Researcher: The target is the bacterial osmotically inducible protein OsmC: MNLTGISTWKGSWKKGNGTLSTQTRILEAVPVSYSSRFEHAPGAIPEELLAAAHAACYNQALANIAGQNQLETTSINTTVNLDLGFDDAGRPEIKSIHFNVEAAIPGASEQQFQTFAEGARVGCAISKIIKLPTTINARLLPG

The starting design is a 72-residue minibinder: DLEVYDAYYGRFQRRFGGMPTAEVRRVFNANRARIQALNAKSRLSDAERMELRIRQALQTYLFRLLGRRLYQ

Modelled complex:
């Protein structure tokens, strides 16, 4: 499968503006700028799109692992928090990633759930290209 | 968390907006350490959950402040 993300940019870094779009057009010419990242203006932030994609990737990995064990994830709610800081040269750098996961999996023991949640943390497709430390807080909701 | 960020933006600006860059960096790093400590706990109280939300919003504010000052 070949997947495409599209971005345009016009003008200088601080005074210009750009767009982003996805192959399926669920995002279509969404604004992105220096101001949306650094000045509290409306628009997308590149790293928030990574966080959202990673959370979705995680959920599918968790659902798949549970299914391989004959269990169904009736709900999964995941928040991914990126610790965005600076490198030694003062340029933006993602330092670490933290997952907050709440899931309902009827029939799963707490121990099975924590194993599944850990497997998804390291095994989802996006996690496999991440060199950064990742951490997780995973909660099995009452059934 | 846009709700907490918007609600606290004025307070962050008053407290940190004029702070020297070296001091802002120290606060940014200390806030990171506290966020990591809260994230390491298996359970958070309601007060700790609210603290985490506020500290994450502060981290965004401080990142933006530093970004505007450092390599613009």
């Amino acid at each position: 499968m070949n997947l495409t993300g599209i971005s345009t940019w016009k003008g200088s870094w601080k005074k210009g503006n750009g767009t982003l779009s996805t192959q399926t057009r669920i995002l279509e010419a969404v604004p992105v700028s220096y101001s949306s990242r650094f000045e509290h203006a409306p628009g997308a932030i590149p790293e928030e799109l990574l966080a959202a994609a990673h959370a979705a990737c995680y959920n599918q990995a968790l659902a798949n692992i549970a299914g391989q064990n004959q269990l169904e994830t009736t709900s999964i709610n995941t928040t991914v928090n990126l610790d965005l800081g600076f490198d030694d040269a003062g340029r933006p750098e993602i330092k670490s990633i933290h997952f907050n996961v709440e899931a309902a999996i009827p029939g799963a023991s707490e121990q099975q759930f924590q194993t599944f949640a850990e497997g998804a943390r390291v095994g989802c497709a996006i996690s496999k290209i991440i060199k950064l430390p990742t951490t997780i807080n995973a909660r099995l909701l009452p059934g | 968390d846009l709700e907490v960020y918007d609600a606290y933006y004025g307070r962050f600006q008053r407290r940190f907006g004029g702070m020297p860059t070296a001091e802002v960096r120290r606060v940014f790093n200390a806030n990171r350490a506290r966020i990591q400590a809260l994230n390491a706990k298996s359970r958070l109280s309601d007060a700790e959950r609210m603290e985490l939300r506020i500290r994450q919003a502060l981290q965004t504010y401080l990142f933006r402040l530093l970004g505007r000052r450092l390599y613009q």

Where do they meet?

Modeller: Binder helix 2 lies against the target's strands, where its R32 pairs with target D83. Helix 3 sets F63 between target F38 and the target strand running from L84 to F86, while binder R64 reaches the target's S36 to H40 stretch. Helix 1 also touches target H40. Every structure and binding effect here is a computed prediction, not a measurement. Residues belong to the binder unless I assign them to the target.

Researcher: Take R32Q/Y71F. R32 forms that salt bridge, and Y71 grazes target W13, G90 and R91. Is this a binding upgrade over the start?

Modeller: No, it's a predicted downgrade, so the start remains the current lead. Q32 hydrogen bonds to target D83, and F71 rests against target W13, F86 and G90. Losing the charge pair may outweigh the added packing, though neither swap is isolated.

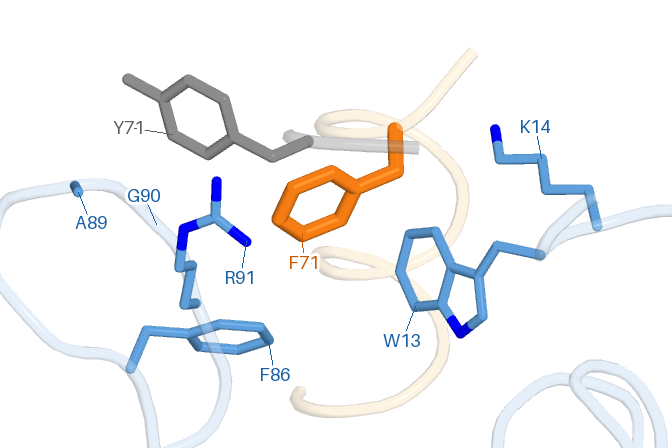
Y71F beside target W13, K14, F86 and G90, with the old side chain gray, the new one orange and target residues blue. Only one of the repeated predictions is pictured each time, with dashes for its possible hydrogen bonds; the text follows the consensus of the predictions, so the two can differ.

Researcher: In V27A/N39Y/S42P, V27 has no steady contact, N39 lies against target H98, and loop residue S42 brushes target N137. Any binding penalty?

Modeller: None is predicted, and no bonus either, so the lead stays. Y39 and P42 touch the same partners as their predecessors, and A27 touches none, which may explain the similar result.

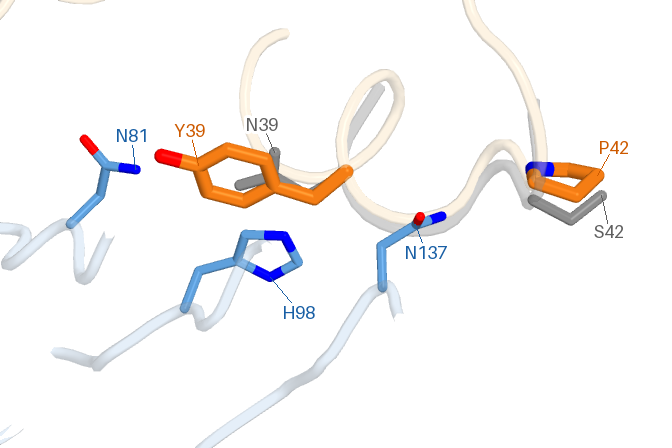
N39Y and S42P with target N81, H98 and N137.

Researcher: F28L/N39Y changes two helix 2 residues, F28 against target G85 and F86, and N39 against target H98. With only that difference, would binding remain the same?

Modeller: No, it is predicted to increase, and this becomes the current lead. L28 only grazes target F86, and Y39 stays on target H98. Elsewhere, Q36 and Q59 gain hydrogen bonds to target S96 and D83, respectively, and R32 reaches target K95. The smaller leucine may let the helices settle against the strands, though Y39 could contribute.

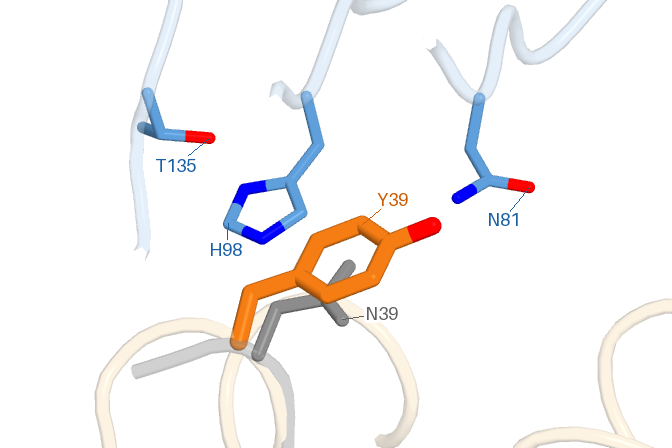
N39Y with target N81, H98 and T135.

Researcher: Consider R32Y/F63H/Q72Y. R32 contacts target D83 and K95, F63 covers target F38 and L84 to F86, and terminal Q72 skims target K14. Is it an upgrade?

Modeller: No, it's a large predicted downgrade, with no reliable placement on the target. Plausibly, polar histidine suits the hydrophobic patch poorly, and tyrosine cannot replace the salt bridge.

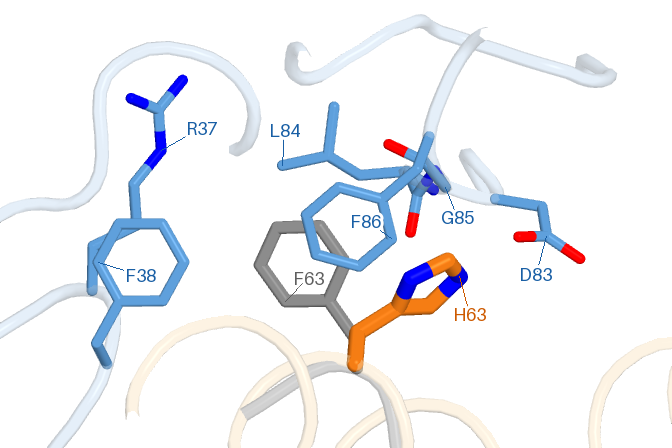
F63H, overlaid on the earlier design's pose, with target F38, L84, G85 and F86.

Researcher: S42P/F63Y/R68K alters S42 near target N137, F63 on that patch, and R68, which hydrogen bonds to the backbone of target F38. Any penalty?

Modeller: Yes, a heavy predicted penalty, and the pose is too uncertain to read contacts. An added hydroxyl in the patch, combined with lysine's shorter reach, might be responsible.

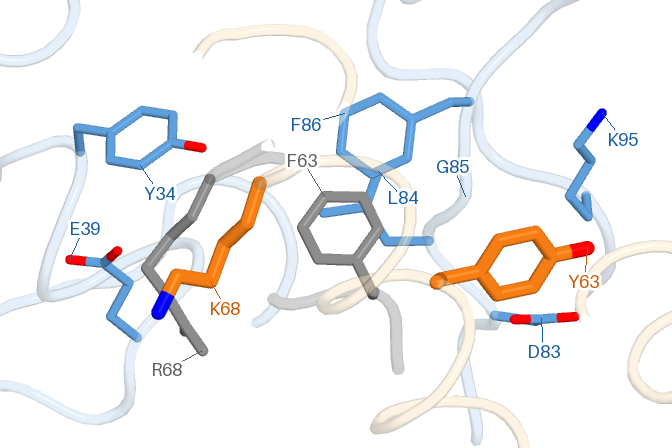
F63Y and R68K with target Y34, E39, L84, G85 and F86.

Researcher: In Q56L/R64N/Q72D, Q56 hydrogen bonds to target N81 and Q72 skims target K14. R64 lies on target F38 and H40, bonding to the latter and to the backbone of target S36 and R37. Would binding stay the same?

Modeller: No, modelled binding falls sharply, and no dependable pose emerges. Asparagine is probably too short to span arginine's partners, and leucine's side chain cannot hydrogen bond.

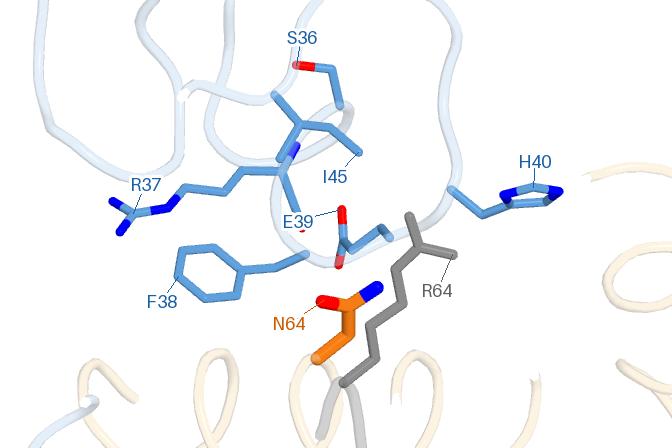
R64N with target S36, R37, F38 and H40.

Researcher: L2Q/P20S/R69L changes residues in helix 1, a loop and helix 3, none in steady contact with the target. Is it an upgrade over the current lead?

Modeller: Yes, it's a predicted upgrade, and all three swaps carry forward. Q2 hydrogen bonds to target H40, while S20 and L69 make no lasting contact. R64 and R68 lose their bonds to the backbone of target S36 and F38, respectively. Glutamine's amide offers histidine a polar partner that leucine cannot, which may help, but the credit can't be separated.

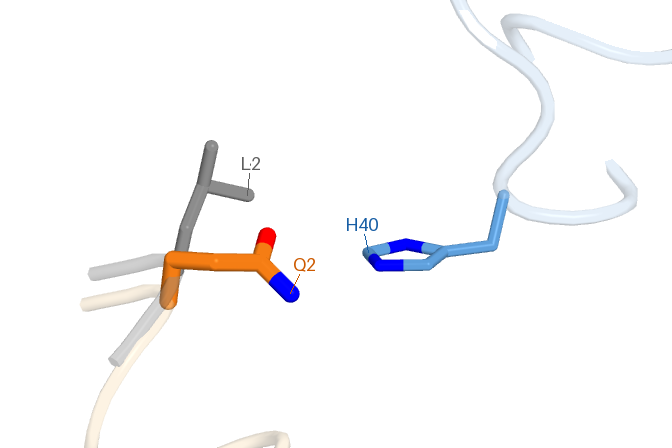
L2Q with target H40.

Researcher: In R32Y/R64N/Y71F, R32 holds target D83, and R64 holds target F38 and H40. Y71 now nestles against target W13, Y34, F38 and F86, with hydrogen bonds to target K14 and G90. Any penalty?

Modeller: Yes, a severe one in the prediction, which leaves the binder's position unresolved. Replacing both arginines probably weakens two separate anchors at once.

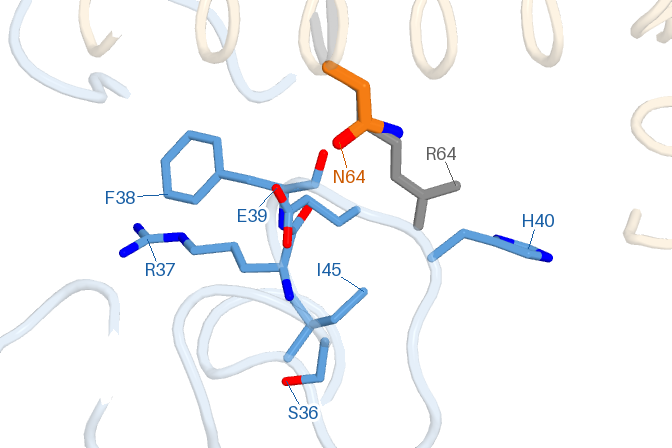
R64N, overlaid on the earlier design's pose, with target S36, R37, F38 and H40.

Researcher: For A7R/F63Y/Y71F, A7 has no steady partner, F63 covers the hydrophobic patch, and Y71 sits among those target aromatics. Would binding be unchanged?

Modeller: No, it is expected to decrease. R7 finds no partner, and Y63 keeps the patch while adding a hydrogen bond to target R37. F71 loses contact with target Y34 and the bond to the backbone of target G90. That suggests the Y71 hydroxyl is useful, although burying a hydroxyl at 63 may also cost something.

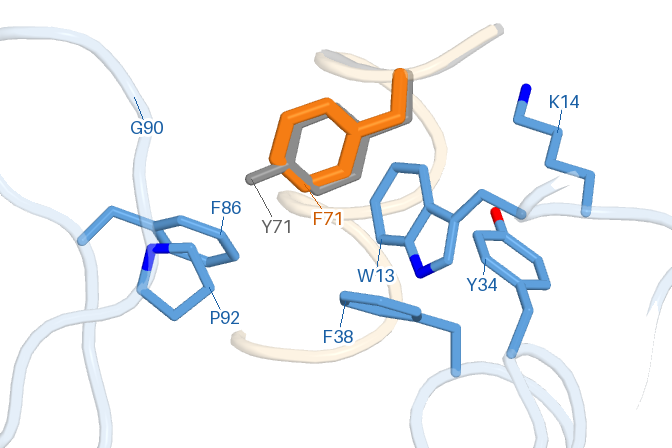
Y71F with target W13, Y34, F38, F86 and G90.

Researcher: What about A7R/Y9F/Q56R? A7 and Y9 in helix 1 lack steady contacts, and Q56 in helix 3 now only brushes target N81. An upgrade?

Modeller: No, a steep predicted downgrade, without a trustworthy pose. The old contacts don't explain a loss this large.

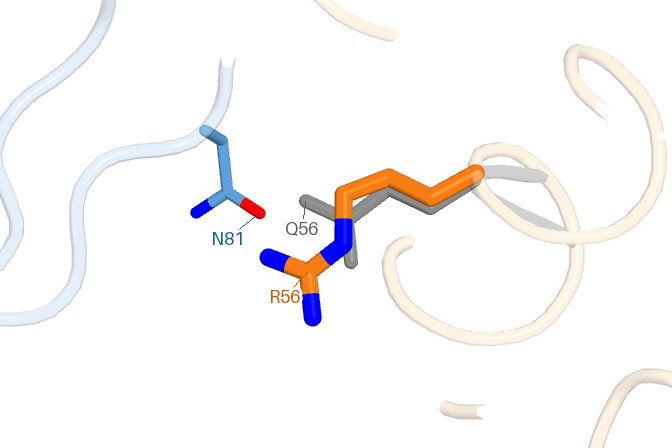
Q56R, overlaid on the earlier design's pose, with target N81.

Researcher: S42H/R64F/L70K replaces S42 beside target N137, R64 on target F38 and H40, and L70 on target F86. Does binding pay a penalty?

Modeller: Yes, a large computed one, and the binding mode is uncertain. Phenylalanine cannot supply arginine's hydrogen bonds, and lysine brings charge to a hydrophobic contact. Either could be costly.

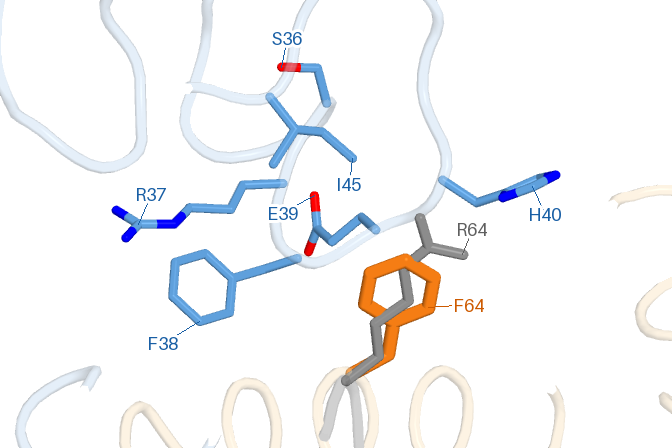
R64F, overlaid on the earlier design's pose, with target R37, F38 and H40.

Researcher: R32P/R64Y/L70I changes the residues on target D83, H40 and F86, respectively. If that were the only difference from the current lead, would binding hold steady?

Modeller: No, predicted binding drops greatly, with no clear placement. Proline removes the salt bridge and may distort helix 2, while tyrosine probably cannot mimic the flexible, charged R64.

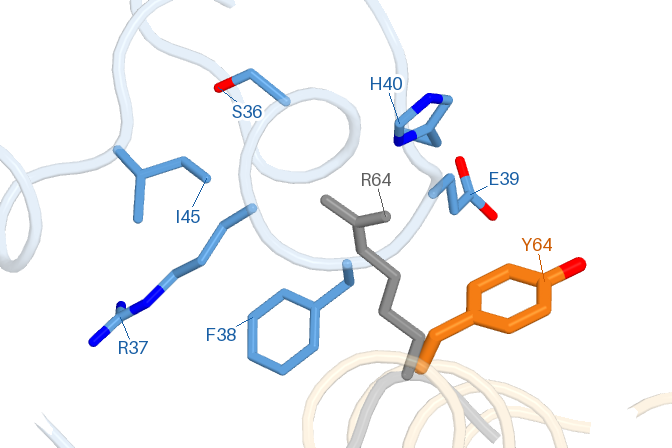
R64Y, overlaid on the earlier design's pose, with target R37, F38 and H40.

Researcher: In R32Q/S42Q/F63G, R32 pairs with target D83, S42 grazes target N137, and F63 spans target F38 and L84 to F86. Is this an upgrade?

Modeller: No, it's a major predicted downgrade, and no pose is convincing. Glycine removes the whole ring and tends to loosen helices, which probably compounds the lost charge pair.

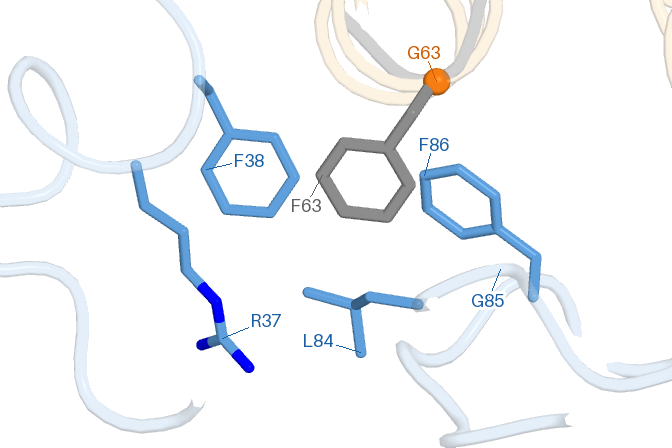
F63G, overlaid on the earlier design's pose, with target F38, L84, G85 and F86.

Researcher: Y39M/F63G replaces the ring on target H98 and the ring on the hydrophobic patch. Any penalty there?

Modeller: Yes, a large one is predicted, again without a reliable pose. R32 is intact here, which points toward the missing F63 ring, though methionine at 39 may share the blame.

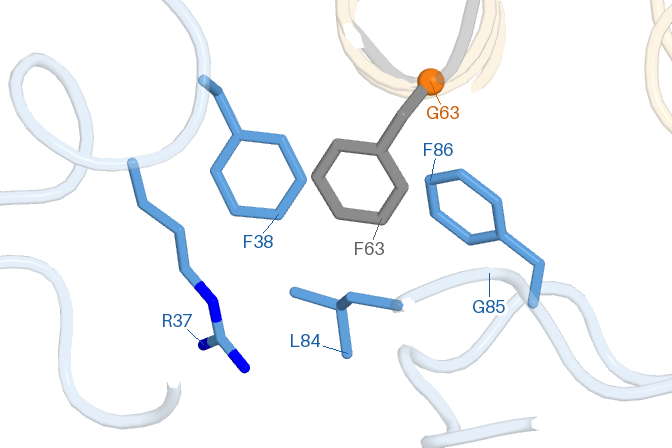
F63G, overlaid on the earlier design's pose, with target R37, F38 and L84 to F86.

Researcher: In R25K/Y39T/F63I, R25 of helix 2 lightly touches target F86, D87 and G90, Y39 meets target H98, and F63 covers the patch. Would binding remain the same?

Modeller: No, it is predicted to decrease greatly, and the new contacts can't be trusted. Hydrophobicity alone may not suffice at 63, since branched isoleucine lacks a flat face, but the other swaps cloud that reading.

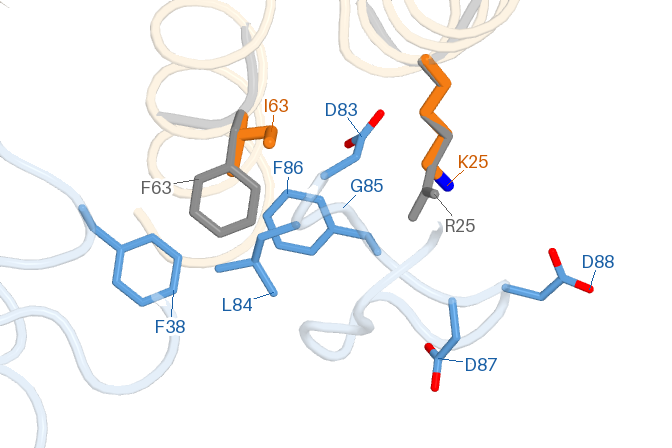
F63I and R25K, overlaid on the earlier design's pose, with target F38, L84, F86 and D87.

Researcher: In V27A/S42P/L66A, V27 has no steady partner, S42 brushes target N137, and L66 in helix 3 leans on target F86. Is it an upgrade over the current lead?

Modeller: Yes, it's a predicted upgrade, and the swaps are kept. A27 stays out of contact, P42 makes a backbone hydrogen bond to target N137, and A66 still meets target F86. L28 now rests on that ring too, and R25 bonds to the backbone of target D87. A smaller residue at 66 may allow a closer fit. V27A and S42P appeared earlier in a neutral variant, but on a different background, so L66A isn't isolated.

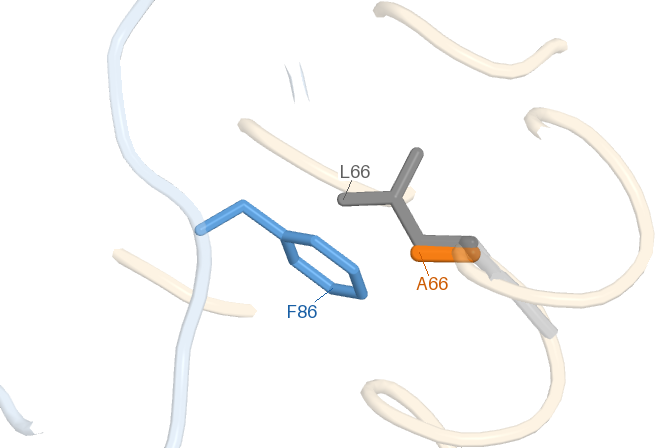
L66A with target F86.

Researcher: Which design is best overall?

Modeller: That one, carrying L2Q/P20S/V27A/F28L/N39Y/S42P/L66A/R69L. It is predicted to bind far better than the start, with a confidently modelled interface: DQEVYDAYYGRFQRRFGGMSTAEVRRALNANRARIQALYAKPRLSDAERMELRIRQALQTYLFRLAGRLLYQ

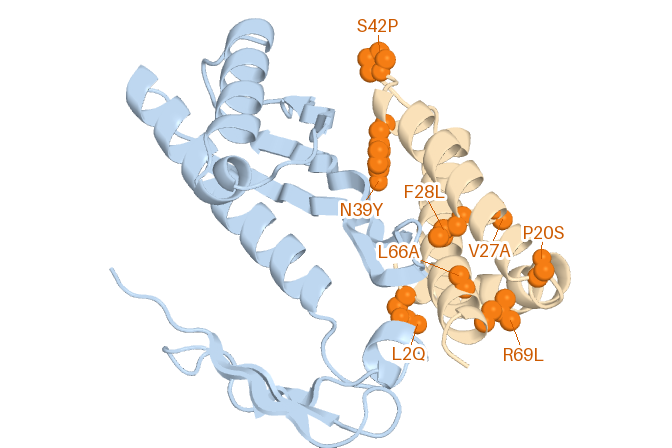
The whole final complex, with the target pale blue, the binder pale orange and side chains that differ from the start as orange spheres.

Researcher: What does this target want from a binder?

Modeller: The predictions favor a hydrophobic center flanked by arginines. At the center, phenylalanine at 63 covers target F38 and L84 to F86. On one side, R32 forms a salt bridge with target D83. On the other, R64 lies along target F38 and H40 and bonds to the backbone of target R37. Tyrosine at 71 offers a ring to the target's aromatic cluster and a hydroxyl to the backbone of target G90.

Around target F86, they favor modest nonpolar side chains: leucine at 28 and 70, and alanine at 66. At the rim, glutamines at 2, 36 and 59 bond to target H40, S96 and D83, respectively, Y39 meets target H98, and the backbone of K41 and P42 engages target N137.

They disfavor removing either flanking arginine, making 63 smaller or more polar, and dropping the hydroxyl at 71. Every variant with such a swap fares worse, though each carries other swaps too, so these preferences are inferred from recurring patterns.